The target is a nuclear transport factor 2 family protein from Gammaproteobacteria.

Target sequence: MGERVVKQWLAAVAVIGALHAPAALGGEREVLADLLDRILAAADQRVMHETFWAEGLVYTSSSGQRFGKAEILAGFDPPADNADSPPAAVRYAAESVQIQLLEGAAVITFRLTADQGGERIGEYFNTGVFRLQQDGWKAVTWQATRIP

Starting binder sequence: SKEEFEKIVEKLSKKYDIPKSSFYIKDGGLYLERKDAKKLAKKYNSDDLPKNFVFFEIGDTVLILPMSAALKLYIFQ

Predicted structure:
Amino acid sequence: MGERVVKQWLAAVAVIGALHAPAALGGEREVLADLLDRILAAADQRVMHETFWAEGLVYTSSSGQRFGKAEILAGFDPPADNADSPPAAVRYAAESVQIQLLEGAAVITFRLTADQGGERIGEYFNTGVFRLQQDGWKAVTWQATRIP
Amino acid sequence: SKEEFEKIVEKLSKKYDIPKSSFYIKDGGLYLERKDAKKLAKKYNSDDLPKNFVFFEIGDTVLILPMSAALKLYIFQ
Repeated sequence: MGERVVKQWLAAVAVIGALHAPAALGGEREVLADLLDRILAAADQRVMHETFWAEGLVYTSSSGQRFGKAEILAGFDPPADNADSPPAAVRYAAESVQIQLLEGAAVITFRLTADQGGERIGEYFNTGVFRLQQDGWKAVTWQATRIP
Repeated sequence: SKEEFEKIVEKLSKKYDIPKSSFYIKDGGLYLERKDAKKLAKKYNSDDLPKNFVFFEIGDTVLILPMSAALKLYIFQ
């Protein structure tokens, strides 16, 4: 009698836990991975940066520069009178992506490869912290570190 | 601008003992020839540049350009 009741409670708790956790957690990892793929594929488009970064973003580059969303978006303002030969866009890819889900937050770590003009120009370990906001996941902190 | 790059070249050439001829301008950015790039990258200090300019290591060389251009072209780096 007691063993069957304990097993029924454990099974009910496991089923309830499964209904609350696995689909939401698995779905959120896929959402975050897709979000990363999309921004890396379209990093040269202003609209992607308007939606990816939180308003309070703190970004630290591999060169030790620190800036926020407003500075990133300002990079898409029209240049002064010099548009003769813009550099080729950089092609990014993410490798070894790991996603740690927290309550209302996530941490993504990955190895970034950067190619320009068909040549590898660098690789960087990137760490991004995301907060789940009303309109989706937004990056609130970002750090890039160059791999020698 | 070309004038800003010339001031940057003057400072860096003197500070790091790099020939001015090792610097070249391409596509709105200031590059350093590969042979001297490691010398600068190893010792570079963020105070070496005006506030609106940034420094990146790119391939086997270095690149200095205005921050706005850098953020558009080289975000995630």

Every structure described here, and every gain, loss or tie, is a computational estimate rather than a measurement.

The first variant, F76P, is predicted to be a large step back from the starting design. Binder F76, in the C-terminal loop, sits among target I39, L40, A43, W53, Y92, L112 and W142, and its backbone hydrogen-bonds to target Y59 and N126. The variant cannot be placed reliably on the target. Proline probably fills too little of this hydrophobic pocket, and it also lacks a backbone NH.

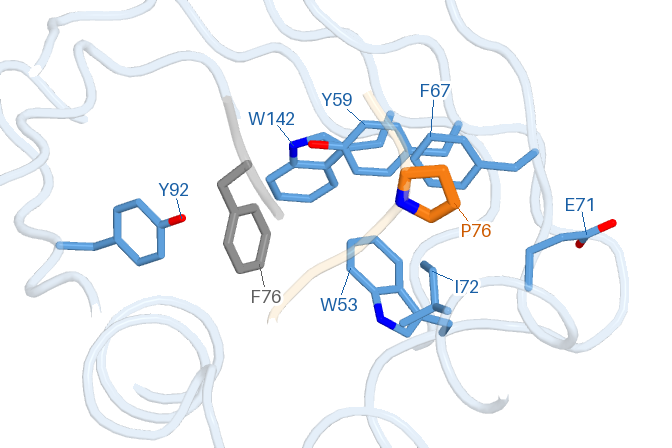
Binder edit F76P overlaid on the earlier pose, with the old side chain gray, the new one orange, and target residues including W53, Y92 and W142 blue. Dashes in these pictures mark polar contacts in a single prediction; the discussion ignores those that don't recur across predictions.

Introduced into the binder, F76I/Q77K gives a predicted affinity that is severely compromised. Isoleucine is hydrophobic but smaller than the ring it replaces. Lysine puts a charge at the terminus, where glutamine hydrogen-bonds to target S62, Y92 and Y124 and lies against A114. No dependable pose emerges, and either edit could be responsible.

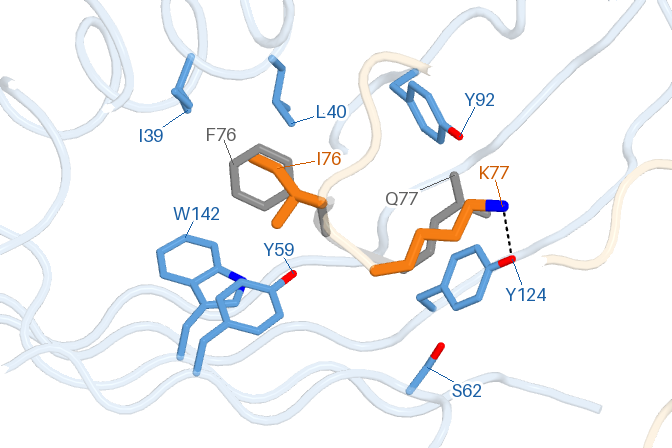
Binder edits F76I/Q77K, with target I39, L40, S62, Y92 and Y124.

The verdict on G59Y/Q77V is essentially unchanged predicted binding. In the loop after the binder's third strand, the new tyrosine keeps glycine's backbone hydrogen bond with target I121, drops the one to R146, and rests against I121 and G122. Valine gives up glutamine's hydrogen bonds to target Y92 and Y124 but still touches Y124. Those bonds may be dispensable, or the edits may offset each other. The starting design remains the current lead.

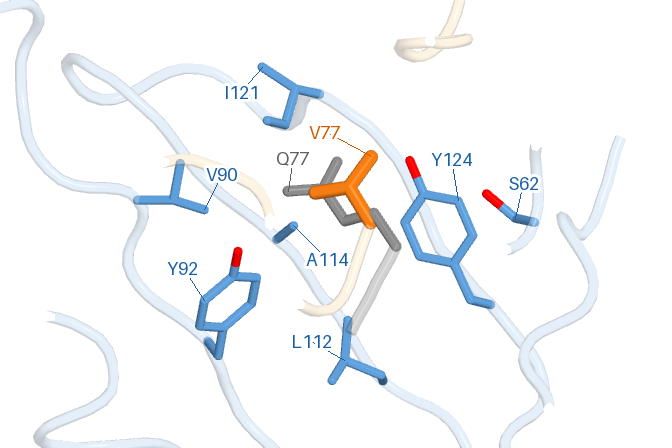
Binder edit Q77V, with target S62, Y92, A114 and Y124.

For F55M/L73I, the prediction is no real change from the current lead. Binder residue 55, in the third strand, hydrogen-bonds to target S63 through its backbone, which methionine does as well as phenylalanine. In the third helix, isoleucine keeps leucine's contact with target P87 and adds a backbone hydrogen bond to Y92. Neither site appears to need its original side chain.

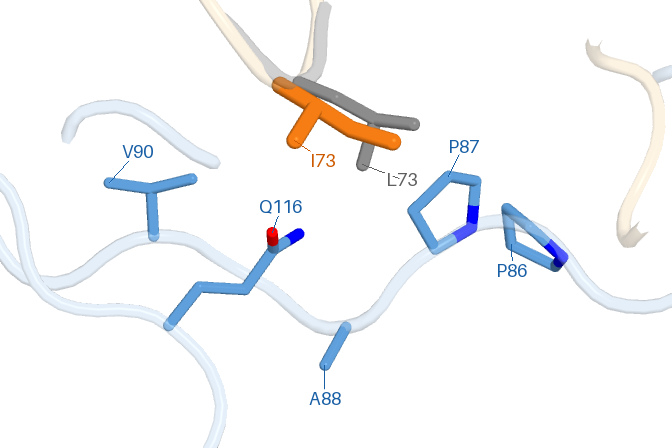
Binder edit L73I, with target P86, P87 and V90.

With I58L, the modelled affinity is conserved. Both isomers lie against target I121 from the binder's third strand, so this hydrophobic contact seems indifferent to where the side chain branches. The current lead stands.

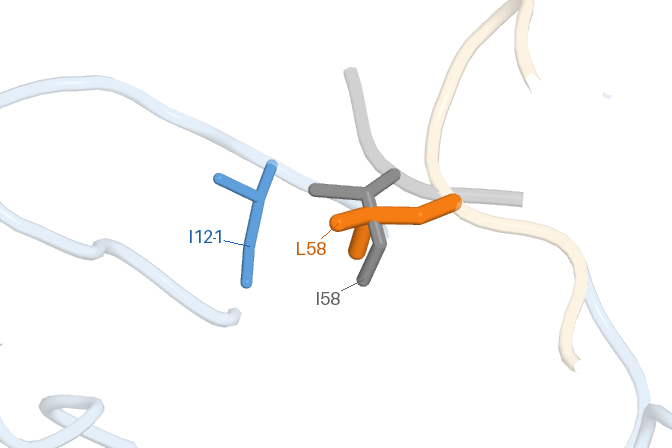
Binder edit I58L, with target I121.

The verdict on L71H/L73V is reduced predicted binding. Both edits fall in the binder's third helix, where L71 meets target F67, E71 and I72, and L73 meets target P87. The variant has no trustworthy pose. Polar histidine may suit its largely hydrophobic patch poorly, and valine is shorter and less favorable in a helix, but the two effects cannot be separated.

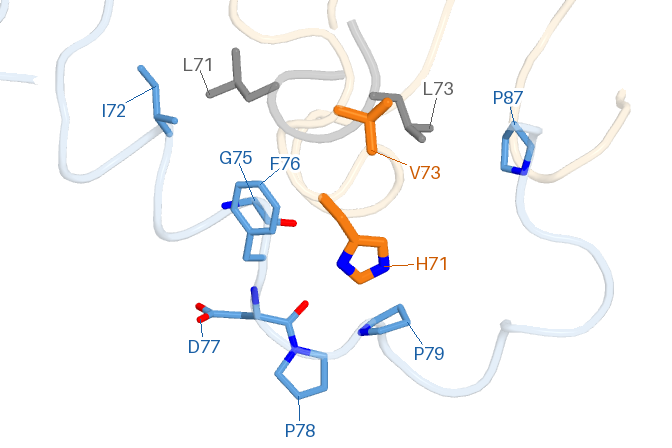
Binder edits L71H/L73V overlaid on the earlier pose, with target I72, G75, F76 and P87.

L73Y is computed to leave binding level with the current lead. Tyrosine keeps the contact with target P87 and gains a backbone hydrogen bond to Y92, while neighboring binder Y74 loses touch with target I121. There is evidently room for a ring here, but no clear reward for it.

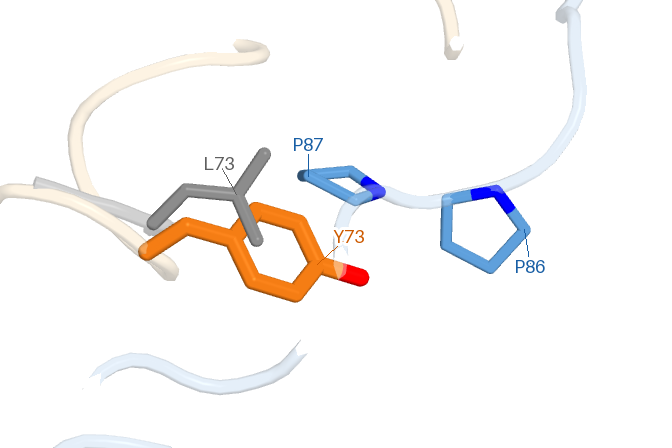
Binder edit L73Y, with target P86 and P87.

Introduced together, E57K/I75F compromise the predicted affinity. Binder E57, in the third strand, forms a salt bridge with target R146, and lysine would bring like charges together. Binder I75, in the C-terminal loop, fits among target H49, Y59, F67 and I72, where a rigid ring may be too bulky. Without a reliable pose or separate variants, both explanations remain inferences.

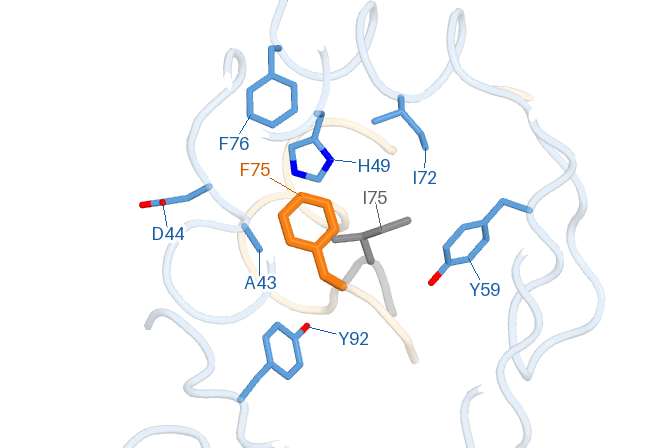
Binder edit I75F, with target H49, Y59, I72 and Y92.

The verdict on F76V is greatly reduced predicted binding, again with no credible pose. Valine is nonpolar and retains the backbone NH that proline lacks, so the failure common to the replacements here is probably one of size and shape. The pocket lined by target W53, Y92 and W142 seems to need the volume of a ring.

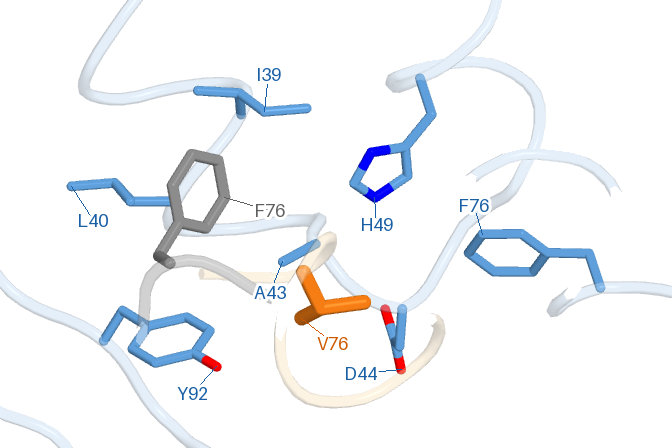
Binder edit F76V overlaid on the earlier pose, with target I39, L40, A43 and Y92.

For S68R/Y74K, the prediction is a regression from the current lead. Binder S68, in the third helix, only grazes target A74 and G75. Binder Y74, in the loop beyond, covers target V90, Q116 and I121 and hydrogen-bonds to Q116. Losing that ring is a plausible cause, but the variant's placement is uncertain, and the bulky arginine could also contribute.

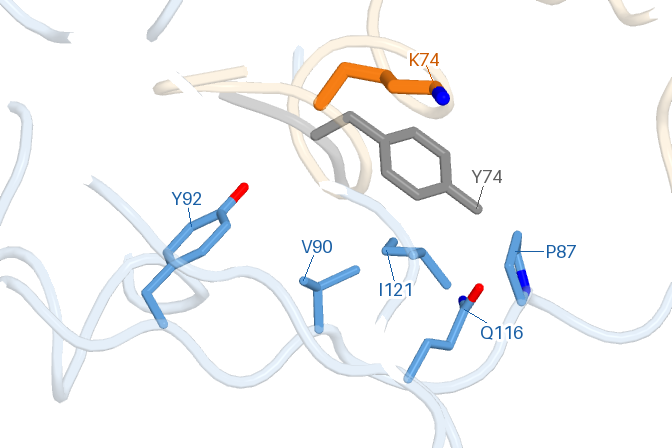
Binder edit Y74K, with target V90, Q116 and I121.

Introduced into the binder, I75V/Q77L gives an improved predicted affinity. Valine keeps contact with target H49 and I72 and loses packing against Y59 and F67, but gains a backbone hydrogen bond to Y59. Leucine stays bonded to target S62 through its backbone and lies against Y92 and Y124 without glutamine's hydrogen bonds to them. Between the edits, the backbone of binder F76 switches from target Y59 and N126 to Y92. A nonpolar terminus may suit the tyrosine rings, though neither edit can be credited alone. This variant becomes the current lead.

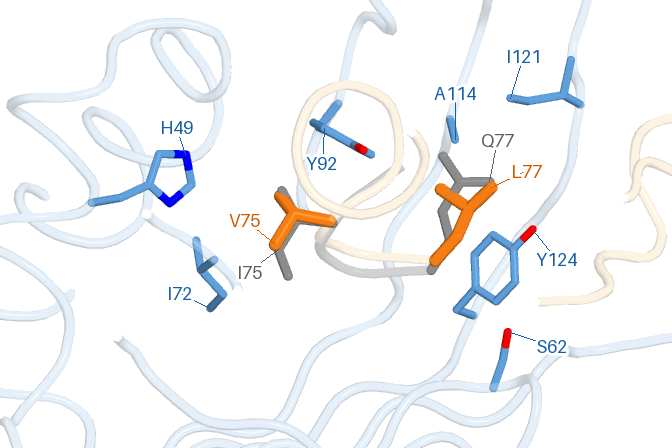
Binder edits I75V/Q77L, with target H49, S62, I72, Y92 and Y124.

The verdict on D27N is unchanged predicted binding. This binder loop residue rests against target P87 in either form, so its charge appears to matter little. The edit is not kept.

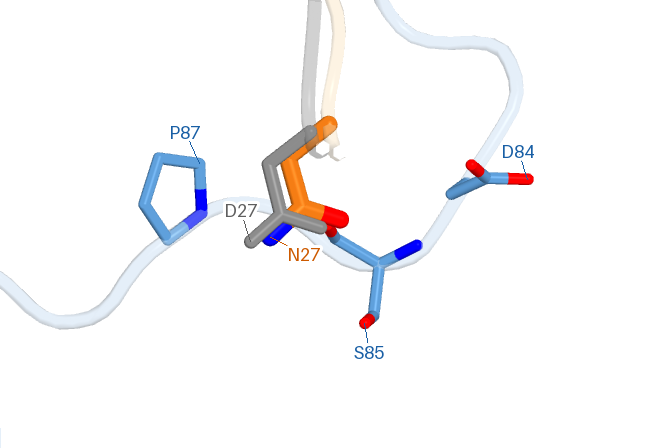
Binder edit D27N, with target D84, S85 and P87.

F55Y/L77D is predicted to fall behind the current lead. Binder residue 55 only brushes target S63, before and after. Aspartate restores hydrogen bonds to target Y92 and Y124, while binder L73 loses its backbone bond to Y92. The cost of stripping water from a carboxylate among aromatic rings may outweigh the new bonds, although a contribution from F55Y cannot be excluded.

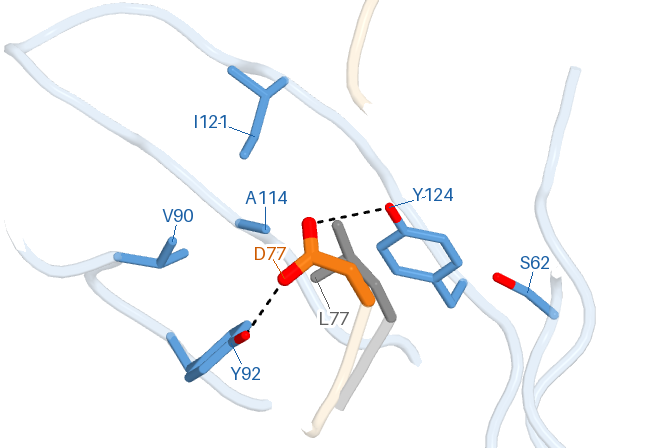
Binder edit L77D, with target S62, Y92 and Y124.

With V75L, the modelled affinity is improved. Leucine preserves valine's backbone hydrogen bonds to target Y59 and Y92 and its contact with I72. It leaves H49 but reaches the rings of Y59 and F67, and binder L77 now touches target I121. The longer aliphatic side chain probably fills this site better while staying more adaptable than a ring. This variant is the new current lead.

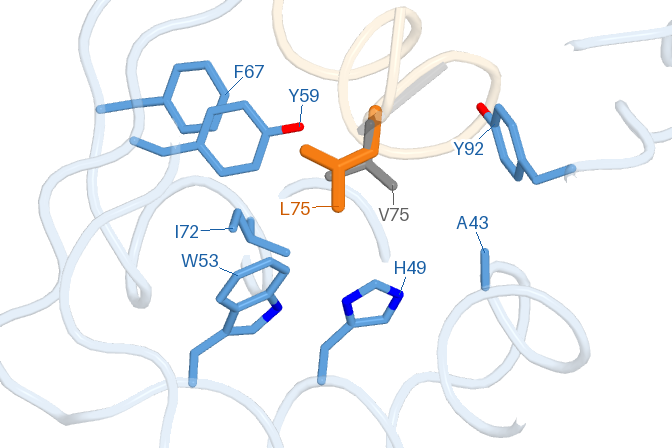
Binder edit V75L, with target H49, Y59, F67 and I72.

The verdict on E57D is reduced predicted binding. Aspartate retains the salt bridge with target R146 and adds a backbone hydrogen bond to it. However, binder G59 loses its backbone pairing with target I121, and binder M67 leaves target F67. The shorter side chain may shift the strand as it reaches for the arginine, so conserving charge is not enough. The current lead keeps glutamate.

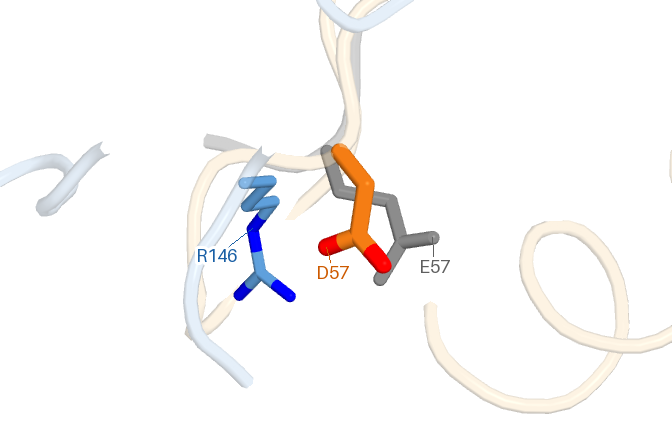
Binder edit E57D, with target R146.

F56L is computed to be an improvement on the current lead. In the binder's third strand, phenylalanine lies against target S63, whereas leucine makes only glancing contact. Binder G59 gains a backbone hydrogen bond to target R146, while binder E57 loses its salt bridge to that residue. These contacts do not clearly explain the gain. The edit is kept.

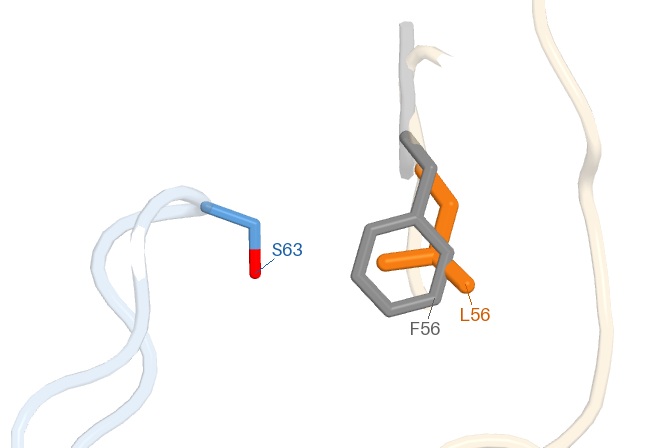
Binder edit F56L, with target S63.

The best design overall therefore carries F56L/I75L/Q77L relative to the start. It is predicted to bind far better than the starting design, and its interface is modelled with confidence.

Final binder sequence: SKEEFEKIVEKLSKKYDIPKSSFYIKDGGLYLERKDAKKLAKKYNSDDLPKNFVFLEIGDTVLILPMSAALKLYLFL

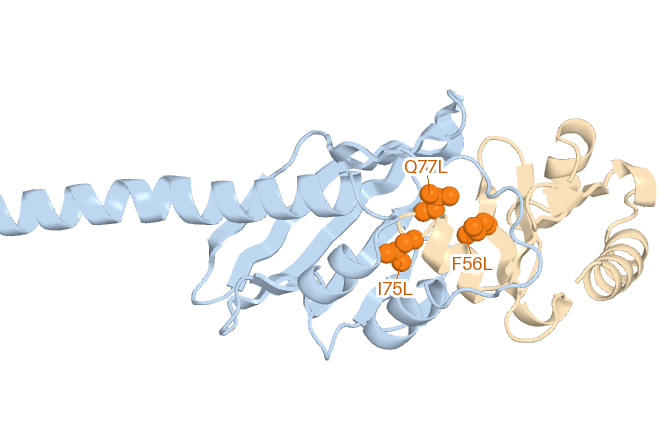
The final complex, with the target pale blue, the binder pale orange, and side chains that differ from the start shown as orange spheres.

Against this target, the predictions favor an interface built around the binder's C-terminal loop. Binder position 76 wants phenylalanine in the pocket formed by target I39, L40, A43, W53, Y92, L112 and W142. Leucine is favored over valine at binder 75, against target W53, Y59, F67 and I72. An uncharged residue appears to suit binder 77, with leucine lying against target Y92, I121 and Y124. Binder Y74, over target V90 and Q116, and binder L71, against target F67, look worth keeping, although each was changed only alongside another edit.

In the binder's third strand, the predictions favor leucine at 56 and glutamate at 57, beside target R146, even though the final model lacks that salt bridge. Binder positions 27, 55, 58 and 73 tolerate some substitution without predicted benefit. The clearest things to avoid are smaller side chains at binder 76 and aspartate at 57. Paired edits also argue, less firmly, against a charge at binder 77, lysine at 57 or 74, histidine at 71 and phenylalanine at 75.